# Fitting a helical minibinder to MutT

The site on MutT, a Bacillales protein annotated as a DNA mismatch repair protein, poses a mixed chemical problem. Aromatic and aliphatic side chains lie among acidic ones, spread over strands, loops and a helix. A partner must cover the nonpolar groups while accommodating the charges beside them.

Target sequence: MEEWRGAAGVCINEKSELLMVLQGAPDERRTWSVPSGGKELNETFEDCCMREIEEETGYKTEIIKKMKVKKRKYEEYNISAEVHYFLVKIIGGTRSIQDPDQLIHGIAWKNVQEIKELELSFPEDREFLIECIMK

Starting binder, 65 residues: MSIKELIYEAFEEGMDPVEVYRRAMREVADEGLEVRRVARRALRRALEERGLSLEEIEEKVRALN

A model of the two together, with the target as the first chain:
């Protein structure tokens, strides 16, 4: 069974907008998600979250709290996925894409109305993300 | 058949690495991001075993568009 273990950061500004990135590999349709990525062996999920946000957006962040753990199985491909979501706040850095995989093509702050219409990398997260903004 | 098995079978058949990349990514094109990234990770491993760079292959794919 192939396993994907990763973390995602939920960052909301004073205007009730969510920090999002536009991503896609060559030939992929580009879609929006919160900053996220795969965990490396010698780091915690919290460390993974902060590292991926910095790589994808240039922002340095601090973990506020764990929000949820999303687990899914893709039986057709023999894959299991585990993604930890953290509420974070920006404590430094400057907007910059330093993505060694060349997958990130944009950074934006998105409001609830935009999130309702966006093509998301994880469509199942739409309701969760909107709830995070409105609470 | 796992994504890893699909990739390795294509290489065993002698398929061009760029075509192996495109075949694998198309197989998972309608899946969620985690599945697509597992496929990409499997491609990186298979390419590296054969002395090839995923980054170089992706650059060639970009050049085809």
């Amino acid at each position: 069974m192939e396993e994907w273990r990763g973390a995602a950061g939920v960052c909301i500004n004073e205007k009730s907008e969510l920090l999002m990135v536009l991503q896609g590999a060559p030939d992929e349709r580009r879609t929006w998600s919160v900053p996220s990525g795969g965990k490396e062996l010698n780091e915690t999920f919290e460390d993974c979250c902060m590292r991926e946000i910095e790589e994808e957006t240039g922002y340095k962040t601090e973990i506020i709290k764990k929000m949820k753990v999303k687990k899914r199985k893709y039986e057709e491909y023999n894959i299991s996925a585990e993604v930890h979501y953290f509420l974070v706040k920006i404590i430094g850095g400057t907007r910059s894409i330093q993505d060694p995989d060349q997958l990130i093509h944009g950074i934006a702050w998105k409001n609830v109305q935009e999130i309702k219409e966006l093509e998301l990398s994880f469509p199942e997260d739409r309701e969760f993300l909107i709830e995070c903004i409105m609470k | 058949m796992s994504i890893k098995e699909l990739i390795y079978e294509a290489f065993e058949e002698g398929m061009d690495p760029v075509e192996v990349y495109r075949r694998a990514m198309r197989e998972v094109a309608d899946e969620g991001l985690e599945v697509r990234r597992v496929a990409r990770r499997a491609l990186r491993r298979a390419l590296e075993e054969r002395g090839l760079s995923l980054e170089e292959i992706e650059e060639k794919v970009r050049a085809l568009n």

Every structure and outcome here comes from computation, with nothing measured. Each candidate is made from the best design so far, the incumbent, and compared with it. Swaps are always in the binder, and the residues they contact belong to the target.

## 1. Positions 25, 33, 35 and 61

The swaps are M to F at position 25, L to W at 33, V to K at 35 and V to H at 61. Binder M25 meets target E28, and V61 meets P26. On helix 3, L33 rests against Q23, S121 and F122, and V35 against Y74, Y77 and I79.

The candidate comes out far behind in the prediction and cannot be placed reliably. A charge forced among nonpolar groups at position 35 is one plausible cause.

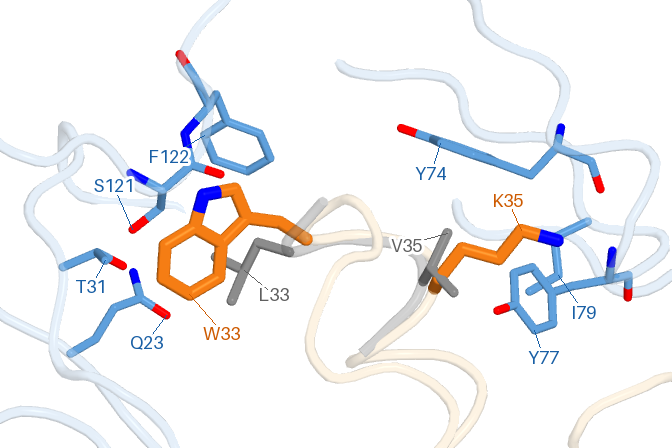
L to W at 33 and V to K at 35, overlaid on the earlier pose near target Y74, Y77 and F122, with old side chains gray, new ones orange and target residues blue. Each close-up shows one of several predicted models, with close polar atoms joined by dashes; a bond that most other predictions lack is treated as absent in the text.

## 2. Positions 22, 41, 55 and 61

This candidate changes R to M at position 22, R to A at 41, E to K at 55 and V to F at 61. Binder R22 and R41 form salt bridges with target D27 and E2, E55 lies near D101, and V61 touches P26.

The modelled interface deteriorates sharply. F61 reaches P26 and D27, but the other new residues find no lasting partner. The lost salt bridges probably contribute.

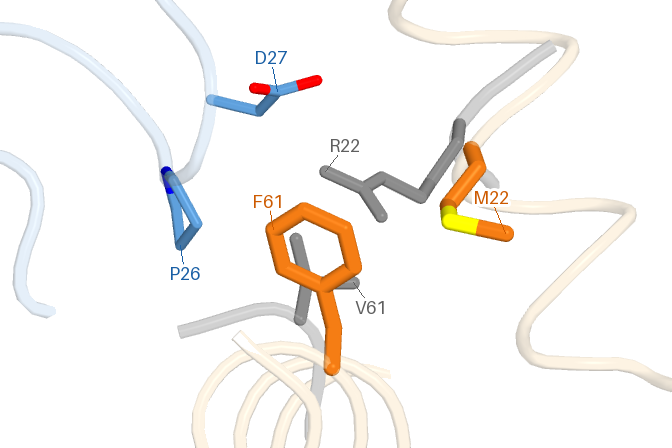
V to F at 61 and R to M at 22, with target P26 and D27.

## 3. Position 37

The swap is R to M at position 37, on helix 3. The arginine lies against target W4 and L103, hydrogen-bonds to Q23 and pairs with E28.

The candidate is expected to be a weaker binder. Methionine keeps the nonpolar contacts and loses the polar ones, suggesting that the charged tip of arginine matters here.

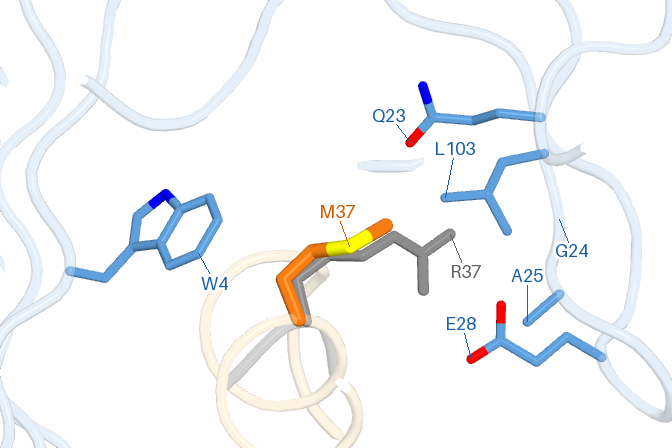
R to M at 37, with target W4, Q23, E28 and L103.

## 4. Positions 27, 38, 40 and 55

The swaps are E to K at position 27, V to H at 38, R to W at 40 and E to K at 55. Binder E27 makes a backbone hydrogen bond with target Y77, and V38 touches E2, W4 and I79. R40 pairs with D101, which also neighbours E55.

The prediction puts this candidate far behind. H38 misses W4, W40 covers D101 and L103 without a salt bridge, and both lysines only graze the target. These scattered losses may add up.

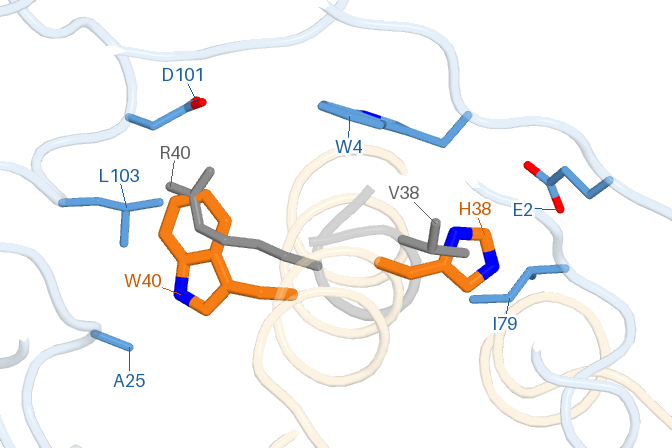
R to W at 40 and V to H at 38, with target W4, I79, D101 and L103.

## 5. Positions 27, 33, 35 and 62

Here the swaps are E to I at position 27, L to P at 33, V to I at 35 and R to K at 62. The first three sites adjoin target Y77, F122 and Y74, respectively, while binder R62 hydrogen-bonds to Q102.

The candidate is expected to be a much weaker binder, and no dependable pose emerges. Proline may cover the F122 surface poorly, but the cause is unresolved.

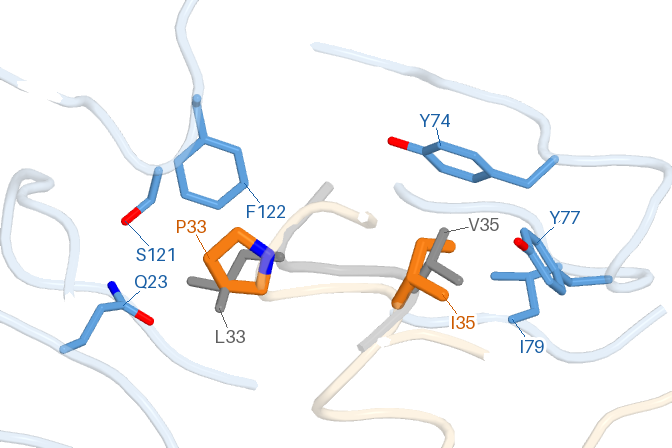
L to P at 33 and V to I at 35, with target Y74, Y77, I79 and F122.

## 6. Position 55

The swap is E to Q at position 55, on helix 4, where the glutamate sits close to the like charge of target D101.

The modelled interface improves, and this candidate becomes the incumbent. Q55 only brushes Q102, and salt bridges from binder E34 and R45 disappear. The likely gain is relief of repulsion. The earlier lysines also removed this acid, but their companion swaps could have masked any benefit.

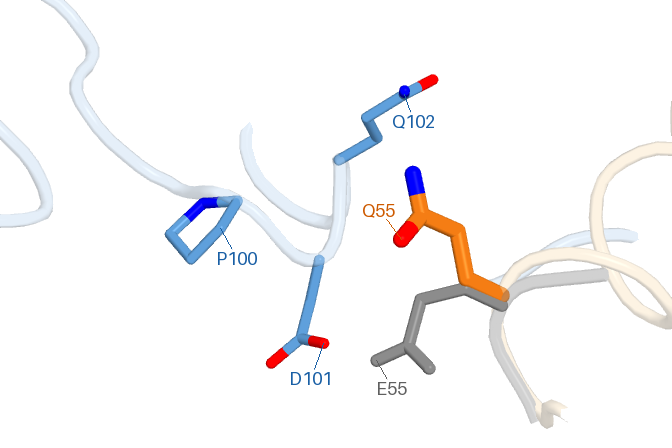
E to Q at 55, with target P100, D101 and Q102.

## 7. Positions 31, 35, 38 and 62

The candidate changes E to G at position 31, V to I at both 35 and 38, and R to K at 62. Binder E31, in a loop, hydrogen-bonds to target Y77. Both valines touch I79, and R62 bonds to the backbone of D101 and Q102.

It falls far behind in the prediction. The isoleucines keep the valines' partners, but G31 nearly loses Y77 and K62 retains only its contact with P26. The missing hydrogen bonds are the more evident suspects.

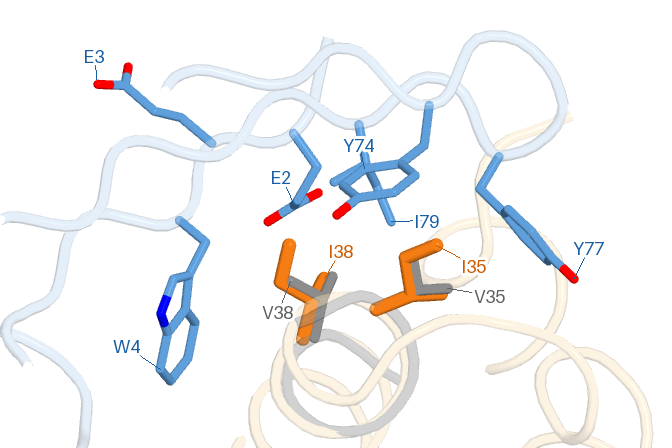
V to I at 35 and 38, with target W4, Y74, Y77 and I79.

## 8. Position 34

The swap is E to P at position 34, near the start of helix 3. The glutamate touches target W4, A81 and F122 and hydrogen-bonds to Y74, but lies near acidic E124.

The prediction is essentially level, so the incumbent stays. Proline nestles among W4, Y74, A81 and F122. Its nonpolar ring, well tolerated in a helix's first turn, may offset the lost hydrogen bond.

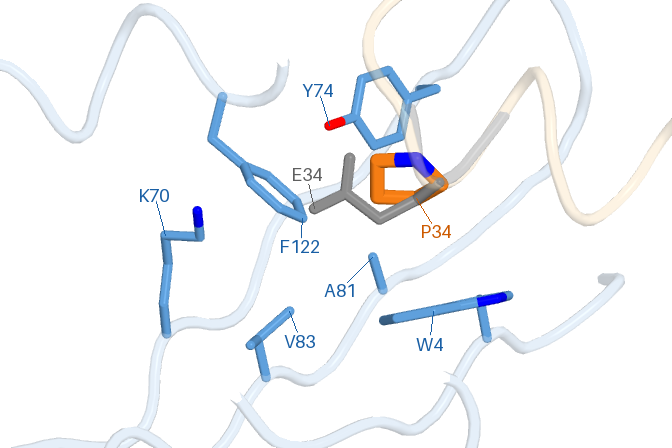
E to P at 34, with target W4, Y74, A81 and F122.

## 9. Position 36

The swap is R to D at position 36, on helix 3, where arginine lies along target E28 and forms a salt bridge with it.

A much weaker binder is expected, with no trustworthy placement. Reversing the charge probably turns attraction to E28 into repulsion.

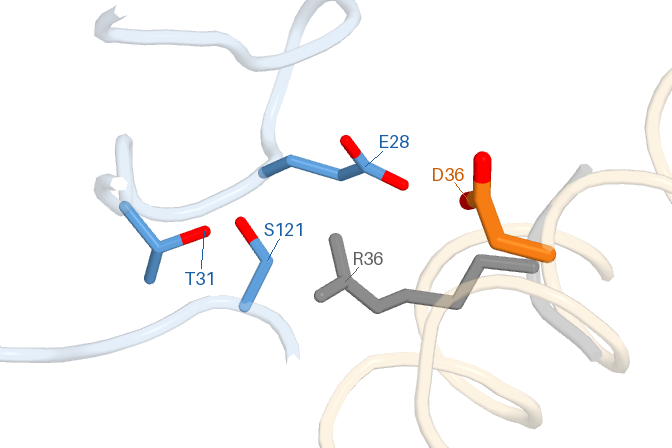
R to D at 36, overlaid on the earlier pose, with target E28, T31 and S121.

## 10. Positions 21, 31, 55 and 58

The swaps are Y to N at position 21, E to Q at 31, Q to L at 55 and E to K at 58. Binder Y21 skims target A25 and P26, E31 bonds to Y77, Q55 brushes Q102, and E58 rests on P26.

The modelled interface deteriorates greatly. N21 and K58 both engage D27, while binder R22 loses it. L55 meets Q102, and Q31 lacks the hydrogen bond to Y77. The new interactions may merely displace useful ones.

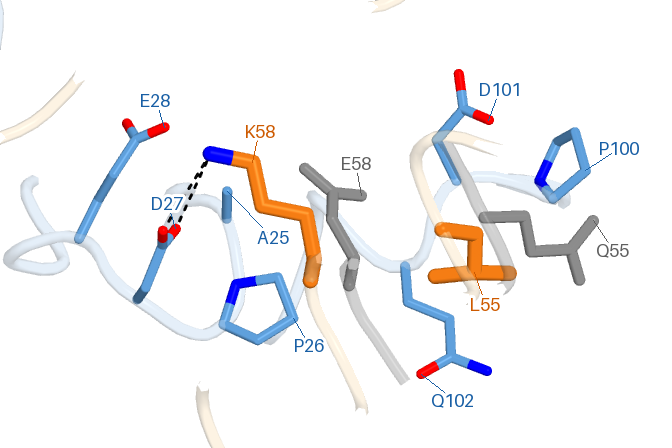
E to K at 58 and Q to L at 55, with target P26, D27 and Q102.

## 11. Positions 27, 29, 35 and 61

This candidate changes E to Q at position 27, A to L at 29, V to Q at 35 and V to A at 61. Binder E27 and V35 contact target Y77, A29 grazes R29, and V61 touches P26.

It comes out far behind, and the prediction settles on no credible pose. A polar group at position 35 is again suspect, though not tested alone.

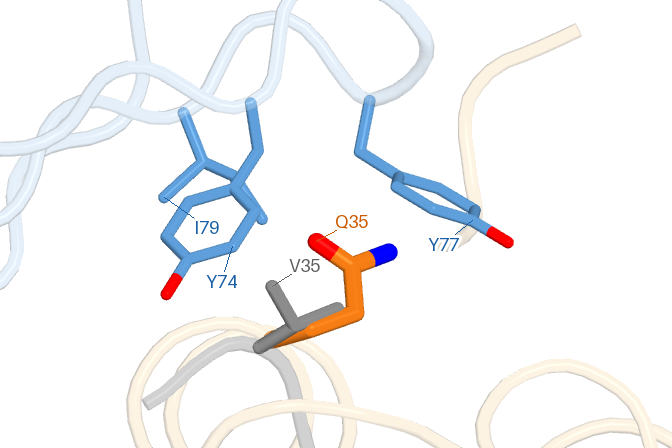
V to Q at 35, overlaid on the earlier pose, with target Y74, Y77 and I79.

## 12. Positions 16, 33, 34 and 59

The swaps are D to T at position 16, L to Y at 33, E to P at 34 and E to D at 59. Binder D16 and E59 have no regular partner. L33 touches target Q23, S121 and F122, and E34 sits among W4, Y74, A81 and F122.

The candidate comes out ahead in the prediction, and all four swaps carry forward. Y33 keeps leucine's partners, adds W4 and hydrogen-bonds to Q23, which binder R37 releases. P34 sits as in candidate 8, T16 stays clear and D59 skims Q102. Since proline alone was neutral, tyrosine is a plausible contributor, perhaps in combination with it.

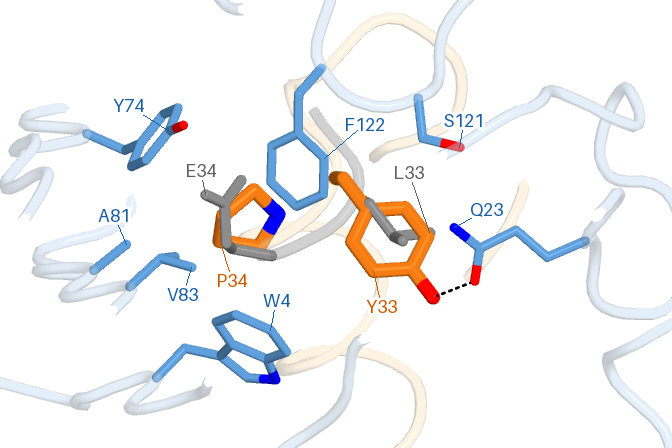
E to P at 34 and L to Y at 33, with target W4, Q23, Y74 and F122.

## 13. Positions 24, 32, 40 and 42

The swaps are A to V at position 24, G to A at 32, R to L at 40 and A to M at 42. Neither alanine holds a target contact, and binder G32, in the loop before helix 3, grazes Y74. R40 pairs with D101 and touches L103.

A stronger binder is expected, and this becomes the incumbent. A32 settles against Y74, M42 reaches E2, and binder Y21 gains a hydrogen bond to the P26 backbone. V24 stays clear, and L40 only brushes A25. Closer packing may outweigh the salt bridges to D101 lost at positions 40 and 44.

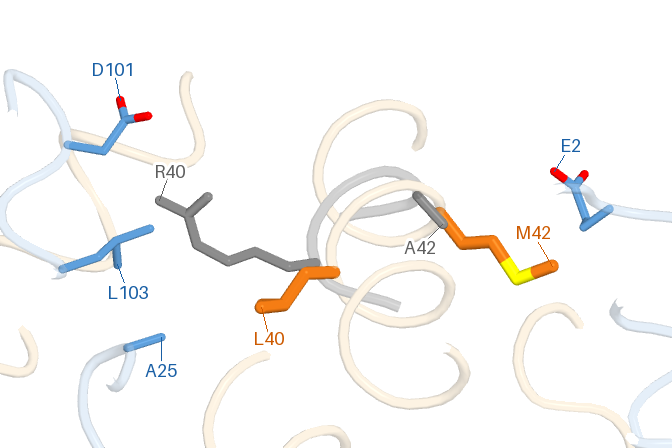
R to L at 40 and A to M at 42, with target E2, A25, D101 and L103.

## 14. Positions 22, 33, 41 and 59

The candidate changes R to L at position 22, Y to M at 33, R to I at 41 and D to N at 59. The arginines pair with target D27 and E2, binder Y33 engages W4 and Q23, and D59 skims Q102.

The modelled interface deteriorates. L22 touches D27 without a charge, I41 only grazes W4, and N59 changes little. M33 loses W4 and the hydrogen bond to Q23. Either the lost salt bridges or the lost ring could explain the decline.

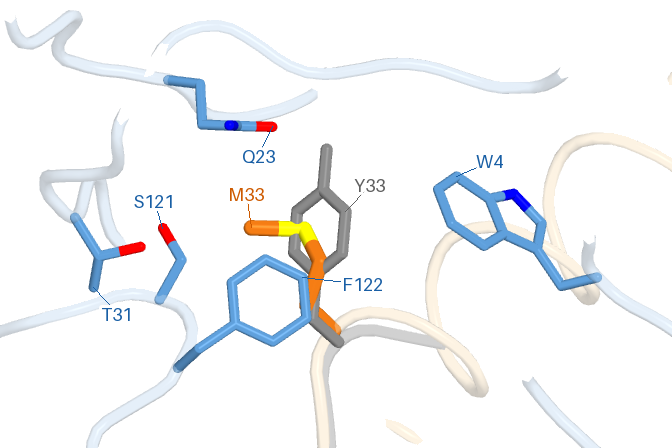
Y to M at 33, with target W4, Q23, S121 and F122.

## 15. Positions 38, 40, 41 and 45

All the swaps lie on helix 3: V to M at position 38, L to F at 40, R to N at 41 and R to E at 45. Binder V38 touches target E2 and I79, L40 brushes A25, and both arginines pair with E2.

The prediction leaves this candidate far behind. M38 adds contacts with E3 and W4, and F40 with E28, but neither N41 nor E45 holds E2. Extra bulk apparently does not replace charge pairing.

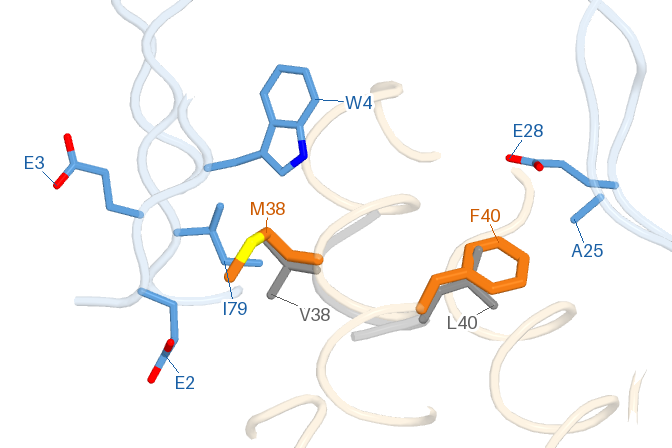
V to M at 38 and L to F at 40, with target E2, W4, E28 and I79.

## 16. Positions 25, 37, 58 and 61

The swaps are M to T at position 25, R to E at 37, E to D at 58 and V to L at 61. Binder M25 touches target E28, R37 pairs with it, and E58 and V61 flank P26.

The candidate is expected to bind much more weakly, and its pose shifts. E37 hydrogen-bonds to W4, while the other new residues lose contact. An acid near E28 may drive the rearrangement, consistent with candidates 3 and 9.

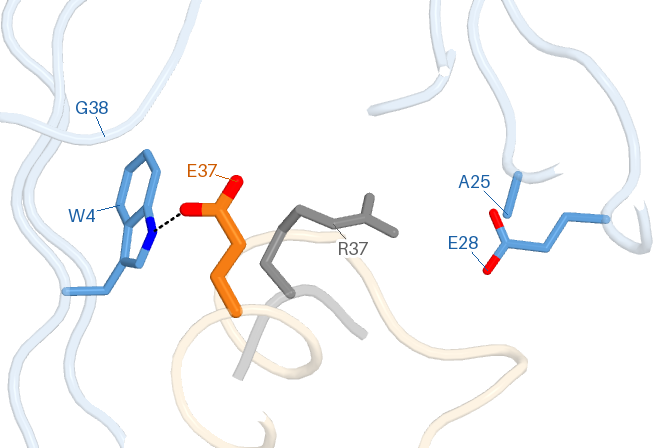
R to E at 37, with target W4, A25 and E28.

## 17. Positions 21, 33, 34 and 45

This candidate changes Y to F at position 21, Y to L at 33, P to A at 34 and R to I at 45. The tyrosines hydrogen-bond to target P26 and Q23, binder P34 sits among aromatic rings, and R45 pairs with E2.

The modelled interface deteriorates markedly. Both hydrogen bonds vanish, A34 keeps only W4, and I45 has no partner. Thinner coverage of the aromatic patch is probably part of the cost.

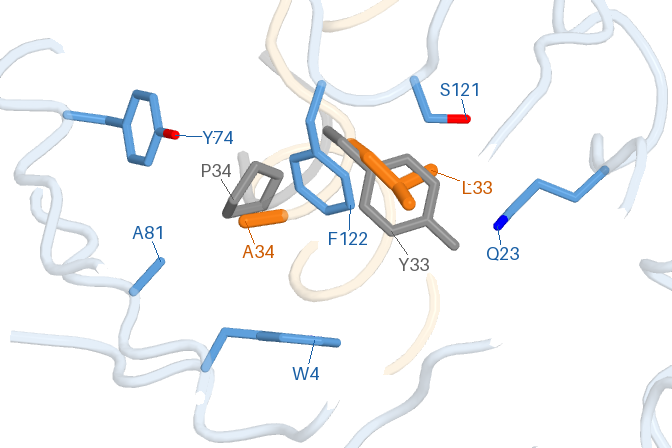
Y to L at 33 and P to A at 34, with target W4, Q23, Y74 and F122.

## 18. Positions 33, 41, 42 and 45

The swaps are Y to L at position 33, R to L at 41, M to V at 42 and R to Q at 45. Binder Y33 engages target W4 and Q23, and the other three residues contact E2.

The candidate comes out behind in the prediction. L33 loses W4 and the hydrogen bond to Q23, and positions 41, 42 and 45 all release E2. Both losses plausibly count.

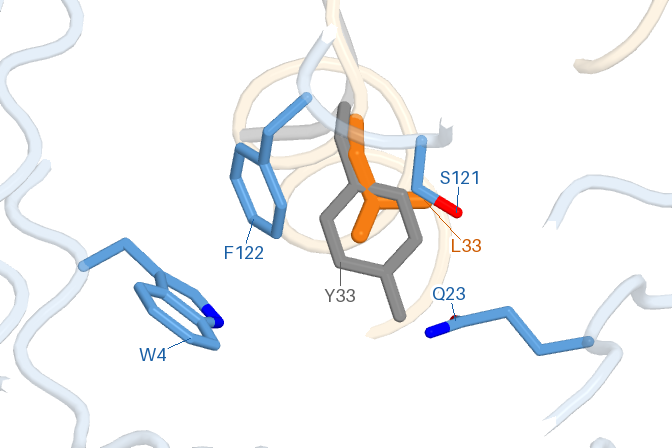
Y to L at 33, with target W4, Q23, S121 and F122.

## What this target asks of a binder

The best design is candidate 13, which also inherits the swaps of candidates 6 and 12. It comes out far ahead of the start in the prediction, with a confidently modelled interface.

Final sequence: MSIKELIYEAFEEGMTPVEVYRRVMREVADEAYPVRRVALRMLRRALEERGLSLQEIEDKVRALN

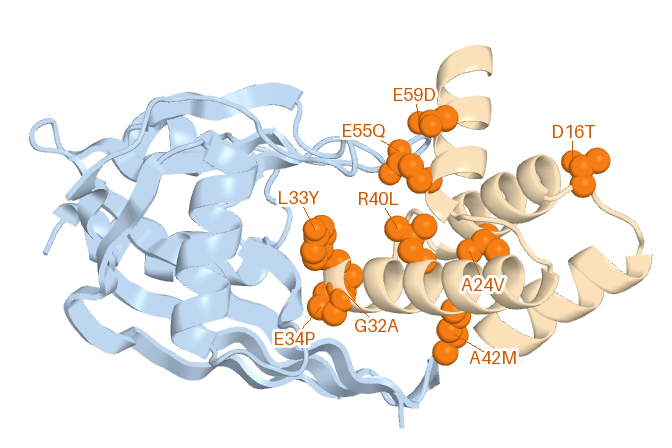
The final complex, with the target pale blue, the binder pale orange and side chains that differ from the start as orange spheres.

The predictions favor a helix 3 that covers the target's aromatic surface. Tyrosine at binder position 33 spans W4 and F122 while bonding to Q23. Proline fits at 34, although it brings no gain alone, and valines at 35 and 38 meet I79. Just before this helix, binder E31 and A32 engage target Y77 and Y74.

Around that patch, the predictions favor arginines facing acids: binder positions 36 and 37 toward target E28, 41 and 45 toward E2, and 22 toward D27. Binder Y21, E58, V61 and R62 surround target P26, with R62 also bonding to the backbone of D101 and Q102. Neutral glutamine is preferred to glutamate at 55, and the salt bridge from position 40 appears dispensable.

Single swaps give the firmest predicted warnings: avoid an acid at 36 or 55, and avoid removing the charged tip at 37. Grouped swaps suggest, less certainly, avoiding polar side chains at 35, giving up tyrosine at 33, or stripping away the arginines that face target E2.